# Substitutions in an antibody Fv against a RelE/ParE family toxin

The starting design is an antibody Fv whose heavy and light variable domains both rest on the target, a type II toxin-antitoxin system RelE/ParE family toxin from Acidobacteriota. Nothing here has been measured: the structures are predictions, and every statement about binding is inferred from them.

Target sequence: MRRLFLLTPEAKSDLEQILLDIAEDSPDTAERLRQEFYEGLQSLGRLPGIGHYHDELLSRKYRFWNFYSYVVAYVWEARPIQVISVVHGARDLAVFFNLRVGQDT

Starting design: VH: EVQLVESGGGLVQPGGSLRLSCAASGFNLRFGHNSWVRQAPGKGLEWVATISAFGGNTYYLDSVKGRFTISRDSSKNTLYLQMNSLRAEDTAVYYCAPLPFKDNDYWGQGTLVTVSS VL: DIQMTQSPSSLSASVGDRVTITCKASQNISQNLAWYQQKPGKAPKTLIYLANSLETGVPSRFSGSGSGTDFTLTISSLQPEDFATYFCLQTESFPFTFGQGTKVEIK

Predicted starting complex, target first:
């Protein structure tokens, strides 16, 4: 089966830190969420237009998809789609994304 | 075996309400972007609503916004469409479609909603 | 909203014919297009996703092509079981919109 997404090194680091924090309480939950996340990204890559824009955060090169309470940003016209971040929705998203992609200008 | 079964359709007067259900077996609904698609008698297909995988973001056709609510109960593996303030133009067969869940991309058999006075 | 226009609205063809159905988007949708088949009295089924990716279990005589605004579904050698109505769906942006359909009849 062809993989329909890829993670940037930064997005992979985001995910690994999230899952490591969860694993401190429950390794089984962390492993289940890892599998669900990869399956969710495969579904997202199959229908990239499902994500929404946040014009206040990033240009329309990027779309956003929610995985539980996490916000996933991705380059939605890339084939495969390119996931650039995974961040908890309670964080200051404007600050987070300015640091993550502010250097591309 | 992968299966989707719609239910809850019927005859209702304008302004009435119905709740459609789509029970899934053989796969987990939360892994897909689940949609309702309708087809008026003798007409083409019209997308109605979608709930996204895992995150539960919802999207609606403008003409149903505020009247219809899509939801998913993961514990019952069931997709719902609550339809309020029904109008004659809502008359259609309603299909449950797990867009874009790969390998199990079955649509349900459809359930007929007839809105008539 | 993005409008999808299919051509032709219907066609008649013989078993073995090459059949081509087109779908035109009112604006650039990149490759965010799917093709569906619906047989009489049945629910639709996915044939092609992302313009040119063949769904699992779909015969290789079906193929999709195009990007931007112009898309094509091709049946390389029409079979009796391909009698159906075919729809395109754009998934670039909400609301997702179907083309009006193309009815393929076997002579």
């Amino acid at each position: 089966m062809r993989r329909l997404f890829l993670l940037t090194p930064e997005a992979k680091s985001d995910l690994e830190q999230i899952l490591l924090d969860i694993a401190e309480d429950s390794p089984d939950t962390a492993e289940r969420l890892r599998q669900e996340f990869y399956e969710g990204l495969q579904s997202l890559g199959r229908l990239p237009g499902i994500g929404h824009y946040h014009d206040e955060l990033l240009s329309r090169k990027y779309r956003f998809w929610n995985f539980y309470s996490y916000v996933v940003a991705y380059v939605w016209e890339a084939r495969p789609i390119q996931v650039i971040s995974v961040v908890h929705g309670a964080r200051d998203l404007a600050v987070f994304f300015n640091l993550r992609v502010g250097q591309d200008t | 075996e992968v299966q989707l079964v719609e239910s809850g359709g019927g005859l209702v007067q304008p302004g009435g309400s119905l709740r459609l259900s789509c029970a899934a077996s053989g796969f987990n609904l939360r892994f897909g972007h689940n949609s309702w698609v309708r087809q008026a008698p003798g007409k083409g297909l019209e997308w109605v609503a979608t709930i996204s995988a895992f995150g539960g973001n919802t999207y609606y056709l403008d003409s149903v916004k505020g009247r219809f609510t899509i939801s998913r109960d993961s514990s019952k593996n069931t997709l719902y469409l609550q339809m309020n303030s029904l109008r004659a133009e809502d008359t259609a067969v309603y299909y449950c479609a797990p867009l874009p869940f790969k390998d199990n991309d079955y649509w349900g058999q459809g359930t007929l909603v007839t809105v008539s006075s | 909203d993005i409008q999808m226009t299919q051509s032709p609205s219907s066609l008649s063809a013989s078993v073995g014919d090459r059949v081509t159905i087109t779908c035109k988007a009112s604006q650039n949708i990149s490759q965010n297009l799917a093709w569906y088949q619906q047989k009489p009295g049945k629910a639709p089924k996915t044939l092609i996703y992302l313009a040119n990716s063949l769904e699992t279990g779909v015969p290789s005589r079906f193929s999709g092509s195009g990007s931007g605004t112009d898309f094509t579904l091709t049946i390389s050698s029409l079979q009796p079981e391909d009698f159906a109505t075919y729809f395109c769906l754009q998934t670039e942006s909400f609301p997702f919109t179907f083309g009006q359909g193309t009815k393929v009849e076997i002579k």

Binder residues carry the prefix H: or L:, and target residues carry none. Numbering runs sequentially along each chain, without an antibody numbering scheme.

CDR-H1 lies along a target helix, with H:R30 forming a salt bridge to E36 and H:F31 and H:H33 reaching S43. CDR-H2 meets the strand carrying W65, N66 and F67. CDR-H3 and the light chain gather around R46, L47 and I50, while CDR-L3 extends to R63 and W76.

## Round 1: H:P100->A

H:P100->A, in CDR-H3, is predicted to improve binding. Alanine keeps the proline's packing against R46 and L47 and adds a backbone hydrogen bond to S43, although L:F96 loses touch with L47. Proline has no amide hydrogen to donate and restricts the backbone, so removing it plausibly lets the loop engage the helix more closely. The alanine is carried forward.

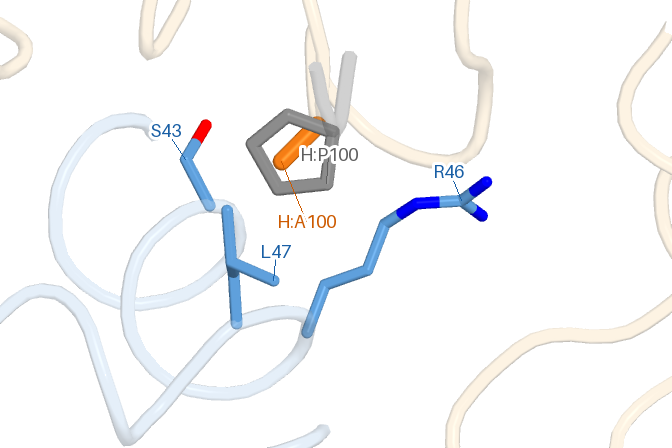
H:P100->A beside target S43, R46 and L47, with the old side chain in gray, the new one in orange and target residues in blue. Here and below, any dashes link polar atoms that lie close in one sampled model; only those that persist from model to model count as bonds in the text.

## Round 2: H:H33->F and L:E92->V

Combining H:H33->F in CDR-H1 with L:E92->V in CDR-L3 scores above the best design so far. The histidine touches S43, L47 and I50; phenylalanine gives up L47 but reaches L44 and W65, a largely nonpolar patch that suits its ring. Valine preserves the backbone hydrogen bond to R63 and the packing on W76, while removing a negative charge near E77.

CDR-H2 also adjusts, gaining a backbone hydrogen bond from H:F54 to Y68 and losing those from H:G55 to N66 and H:Y59 to I50. Better packing or less repulsion could explain the gain, and both substitutions are kept.

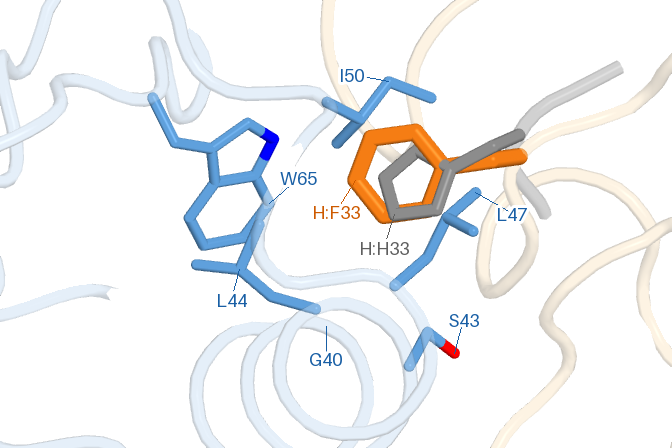
H:H33->F with target G40, S43, L44, L47, I50 and W65.

## Round 3: L:S93->D

L:S93->D, in CDR-L3, leaves predicted binding about where it is. The serine has no persistent contact, whereas aspartate forms a salt bridge with R63. The cost of taking both charges out of water may cancel the attraction. The serine stays.

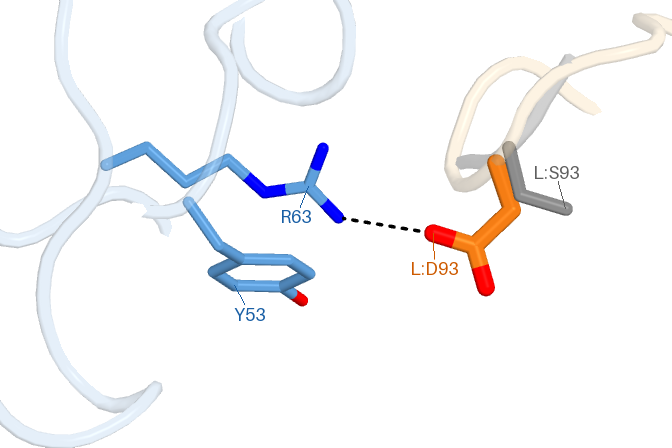
L:S93->D with target Y53 and R63.

## Round 4: H:F33->H and H:F54->I

With H:F33->H and the CDR-H2 substitution H:F54->I, the design is predicted to bind worse. Histidine hydrogen-bonds to the S43 backbone and regains L47, but leaves L44 and W65.

H:F54 spans the helix and strand, touching E36, G40, W65, F67 and Y68. Isoleucine retains only the aromatic partners and loses the backbone hydrogen bond to Y68. A shorter, branched side chain seems unable to cover both surfaces, though this round cannot divide the blame. Neither change is kept.

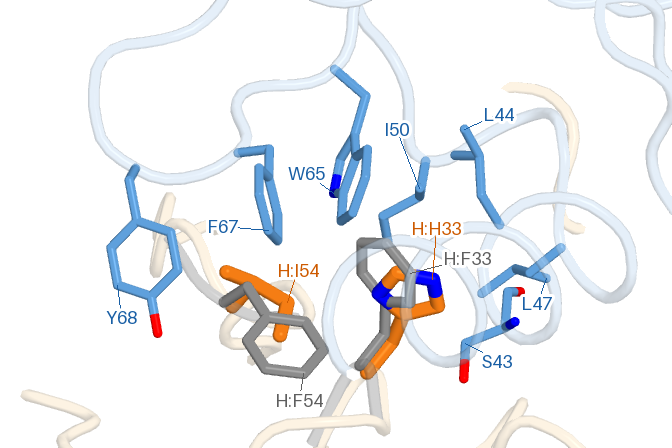
H:F54->I and H:F33->H with target S43, L44, L47, I50, W65, F67 and Y68.

## Round 5: H:F31->P and H:D103->R

H:F31->P in CDR-H1 and H:D103->R in CDR-H3 are predicted to be tolerated together, with no clear gain. Proline loses E36 but retains E39 and the backbone hydrogen bond to S43.

The aspartate touches M1 and hydrogen-bonds to Q42 and, through its backbone, to R46; arginine makes no lasting contact. H:F101 picks up a backbone hydrogen bond to R46, which may compensate. The best design so far is unchanged.

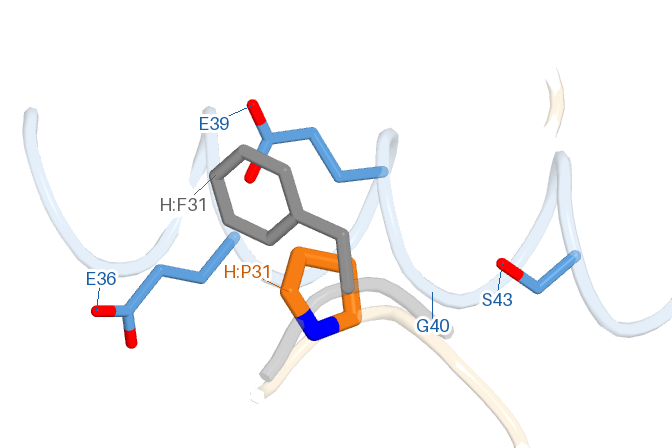
H:F31->P with target E36, E39, G40 and S43.

## Round 6: H:F54->I and H:D103->N

Pairing H:F54->I with H:D103->N is predicted to impair binding. Isoleucine again loses E36, G40 and the hydrogen bond to Y68. Asparagine loses the aspartate's contacts, and H:F101 again steps in at R46. Since a similar loss at H:103 passes without penalty in round 5, the isoleucine is the likelier cause. Both are discarded.

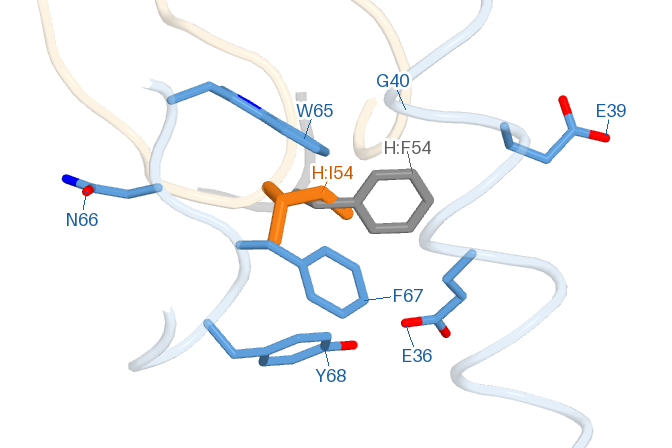
H:F54->I with target E36, E39, G40, W65, N66, F67 and Y68.

## Round 7: H:F54->Y and H:N104->W

The variant carrying H:F54->Y and, in CDR-H3, H:N104->W scores below the best design so far. Tyrosine keeps all the phenylalanine's packing partners and hydrogen-bonds to the E36 backbone, while the backbone bond to Y68 disappears. H:N104 only grazes R46, and tryptophan finds no stable partner.

The contacts offer no clear explanation. The hydroxyl may be awkward to bury, or the tryptophan may disturb its loop. Neither is retained.

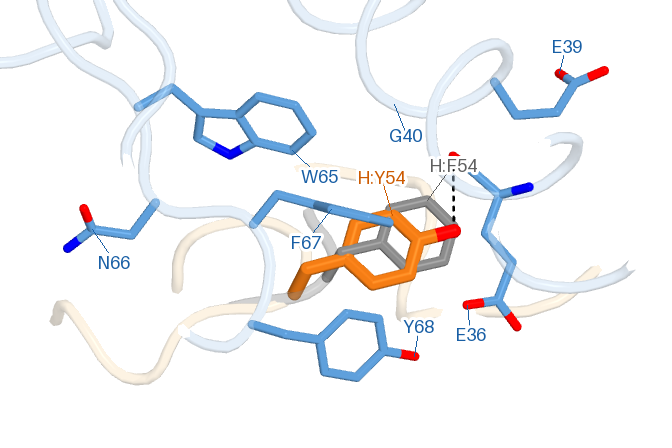
H:F54->Y with target E36, E39, G40, W65, N66, F67 and Y68.

## Round 8: H:F31->V and H:F33->H

H:F31->V with H:F33->H makes little difference to predicted binding. Valine, like proline, gives up E36 and keeps E39 and the backbone bond to S43. Histidine again trades L44 and W65 for L47. Backbone hydrogen bonds appear from H:G55 to N66 and H:F101 to R46, while that from H:F54 to Y68 goes.

Histidine can therefore be accommodated at H:33, which points toward the isoleucine in round 4 and cautions against crediting H:F33 alone for round 2. Both phenylalanines stay.

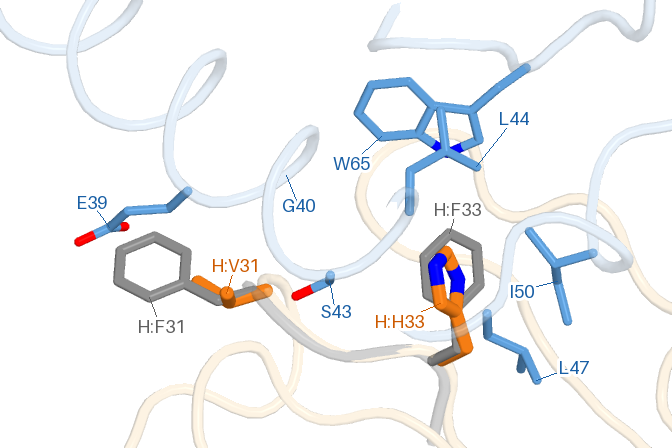
H:F33->H and H:F31->V with target E39, G40, S43, L44, L47, I50 and W65.

## Round 9: H:R30->Y and L:Q31->N

H:R30->Y in CDR-H1 and L:Q31->N in CDR-L1 together score level with the best design so far. Tyrosine exchanges the salt bridge to E36 for packing on Y68, and asparagine turns a glancing contact with R79 into a hydrogen bond. These changes may offset each other, or each may matter little. They are not adopted.

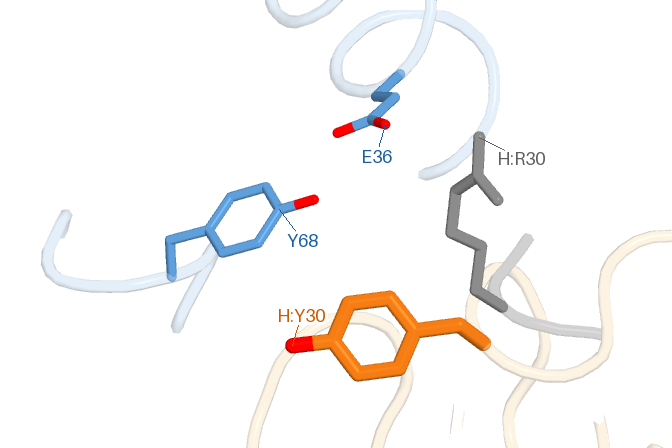
H:R30->Y with target E36 and Y68.

## Round 10: H:T50->Y

H:T50->Y, in CDR-H2, is predicted to be severely damaging. Threonine only brushes target I50, and tyrosine packs against it, but the neighbours suffer. H:F33 leaves W65 and picks up L47, H:A53 loses its backbone hydrogen bond to W65, and H:F54 comes off G40. The large ring probably crowds the interface and displaces the surrounding loops. Threonine remains.

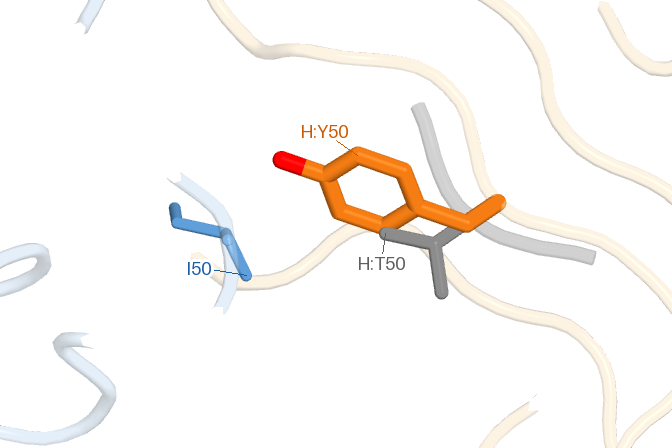
H:T50->Y with target I50.

## Round 11: H:G55->S and L:Y49->W

The design with H:G55->S in CDR-H2 and L:Y49->W in the light-chain framework is predicted to bind better. Serine packs against N66, which glycine scarcely reaches. Tryptophan keeps the tyrosine's contact with R46 and extends to L4; its broad ring is a natural partner for both arginine and leucine.

Elsewhere, H:S52 replaces H:A53 in hydrogen bonding to W65, H:F33 gains L47 and L:S30 packs on E77. The hydrogen bonds from H:F54 to Y68 and H:N57 to N66 are lost. The gain belongs to the pair, and both are carried forward.

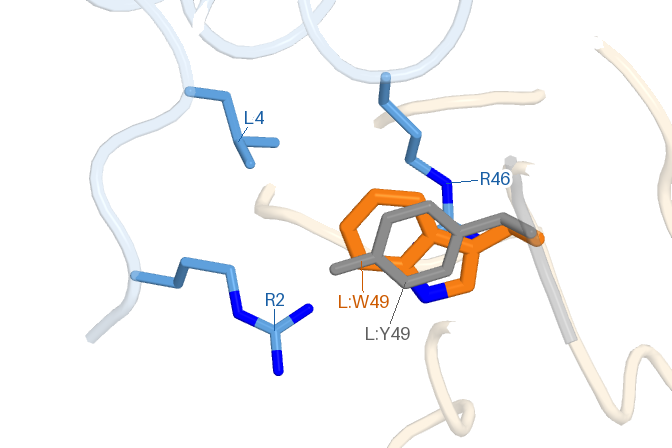
L:Y49->W with target R2, L4 and R46.

## Round 12: H:F31->M

On its own, H:F31->M is predicted to be tolerated, without improving the design. Methionine loses E36 and keeps E39 and the backbone hydrogen bond to S43, suggesting that the ring's contact with E36 contributes little. Phenylalanine is retained.

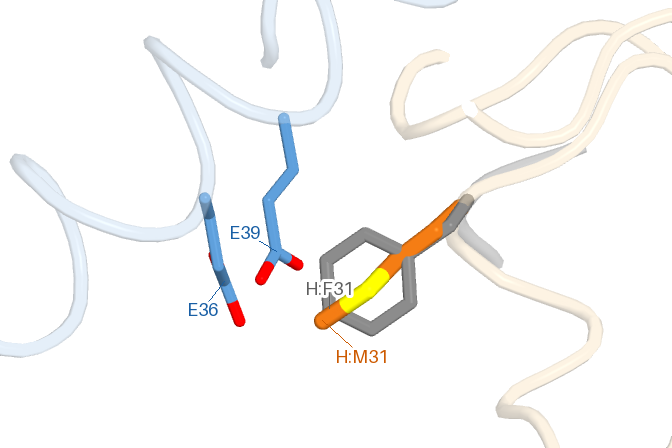
H:F31->M with target E36 and E39.

## Round 13: H:R30->Y and H:F54->D

Predicted binding is impaired by H:R30->Y together with H:F54->D. Tyrosine packs on Y68 in place of the arginine's hydrogen bond to it and salt bridge to E36. Aspartate retains only Y68 among the phenylalanine's partners, and H:S52 loses its bond to W65.

A small, charged group is a poor match for an aromatic surface beside a glutamate. With H:R30->Y tolerated in round 9, the aspartate is the stronger suspect. The pair is dropped.

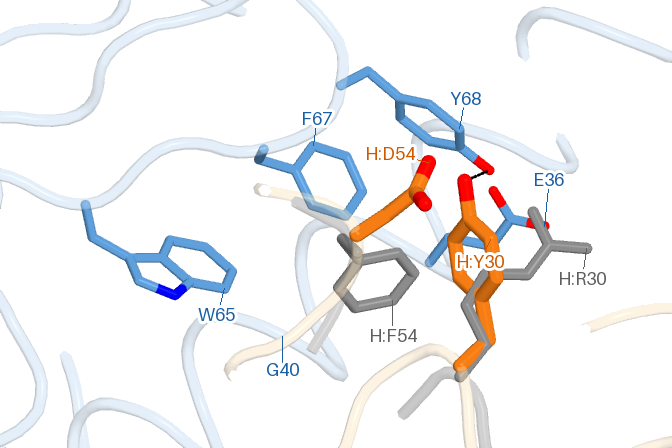
H:F54->D and H:R30->Y with target E36, G40, W65, F67 and Y68.

## Round 14: H:F31->E

H:F31->E scores about the same as the best design so far. Glutamate gives up the ring's packing and puts a negative charge near E39, yet the backbone hydrogen bond to S43 survives and H:N57 regains its bond to N66. Every variant at H:31 keeps that S43 bond, so the main chain probably matters more than the side chain. The substitution is not kept.

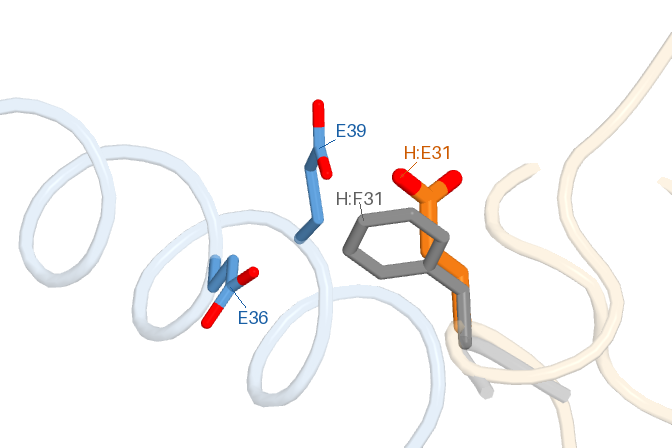
H:F31->E with target E36 and E39.

## Round 15: H:A100->P and L:W49->Y

With H:A100->P and L:W49->Y, both returns to starting residues, the design is predicted to bind far worse. Proline loses the hydrogen bond and packing to S43, and tyrosine holds R46 but no longer reaches L4. H:S52 also lets go of W65, and L:F96 of I50. This agrees with rounds 1 and 11, although the shares of the loss cannot be separated. Alanine and tryptophan stay.

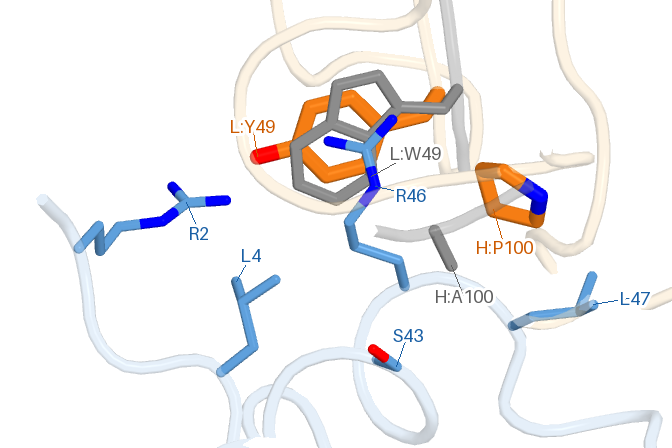
H:A100->P and L:W49->Y with target R2, L4, S43, R46 and L47.

## Round 16: L:S30->H and L:W49->D

L:S30->H in CDR-L1 combined with L:W49->D scores far below the best design so far. Histidine reproduces the serine's packing on W76 and E77 and its hydrogen bond to E77. Aspartate forms a salt bridge with R46 but sacrifices the packing on L4 and R46, while hydrogen bonds from H:D103 to Q42 and L:S53 to R79 disappear.

The lost ring is the likelier cause. R46 already pairs with L:E55 and H:D105, so another carboxylate may add little. Neither substitution is adopted.

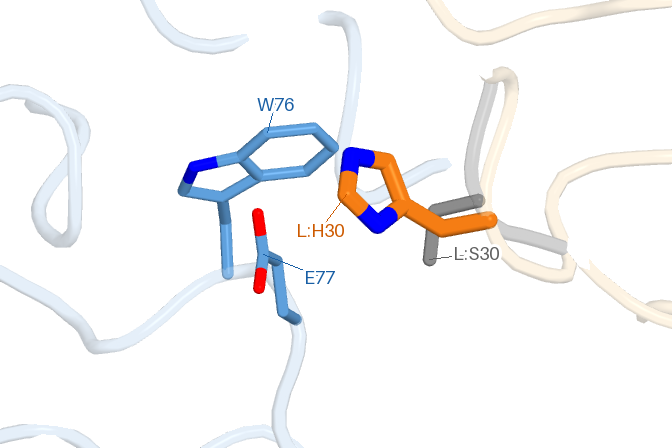
L:S30->H with target W76 and E77.

## The resulting design

The best design overall comes from round 11 and carries H:H33->F, H:G55->S, H:P100->A, L:Y49->W and L:E92->V. It is predicted to bind far better than the start, and its interface is modelled with confidence.

Final design: VH: EVQLVESGGGLVQPGGSLRLSCAASGFNLRFGFNSWVRQAPGKGLEWVATISAFSGNTYYLDSVKGRFTISRDSSKNTLYLQMNSLRAEDTAVYYCAPLAFKDNDYWGQGTLVTVSS VL: DIQMTQSPSSLSASVGDRVTITCKASQNISQNLAWYQQKPGKAPKTLIWLANSLETGVPSRFSGSGSGTDFTLTISSLQPEDFATYFCLQTVSFPFTFGQGTKVEIK

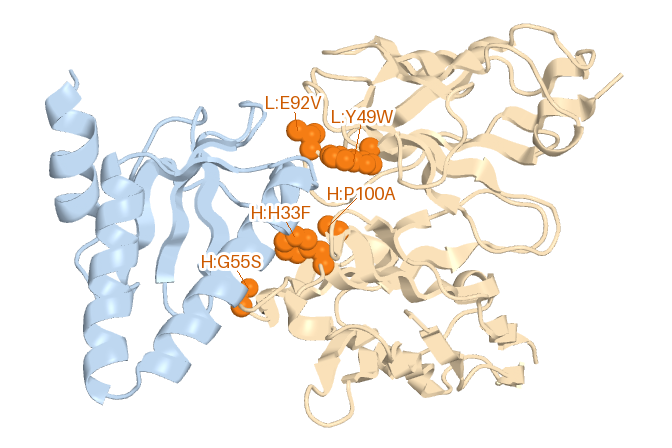
The whole final complex, with the target in pale blue, the binder in pale orange and side chains that differ from the start as orange spheres.

## What this target wants from a binder

The predictions favor a phenylalanine at H:54, spanning E36 and G40 on one side and W65, F67 and Y68 on the other. Designs with isoleucine, tyrosine or aspartate there all score lower, though each carries a second substitution. Around S43, R46 and L47, they favor alanine over proline at H:100, with a backbone able to bond to S43. R46 is best served by tryptophan at L:49, which also reaches L4, alongside the salt bridges from L:E55 and H:D105.

Phenylalanine at H:33 suits the L44, I50 and W65 patch, although histidine can be tolerated. Valine at L:92 near W76 and E77 and serine at H:55 against N66 are favored as members of pairs. H:31 accepts varied side chains, with its backbone bond to S43 preserved throughout.

The predictions argue against a bulky ring at H:50 and against trading aromatic packing at H:54 or L:49 for a small acidic residue. An added salt bridge or hydrogen bond does not by itself bring a predicted gain, so the broad packing contacts are the first thing to preserve.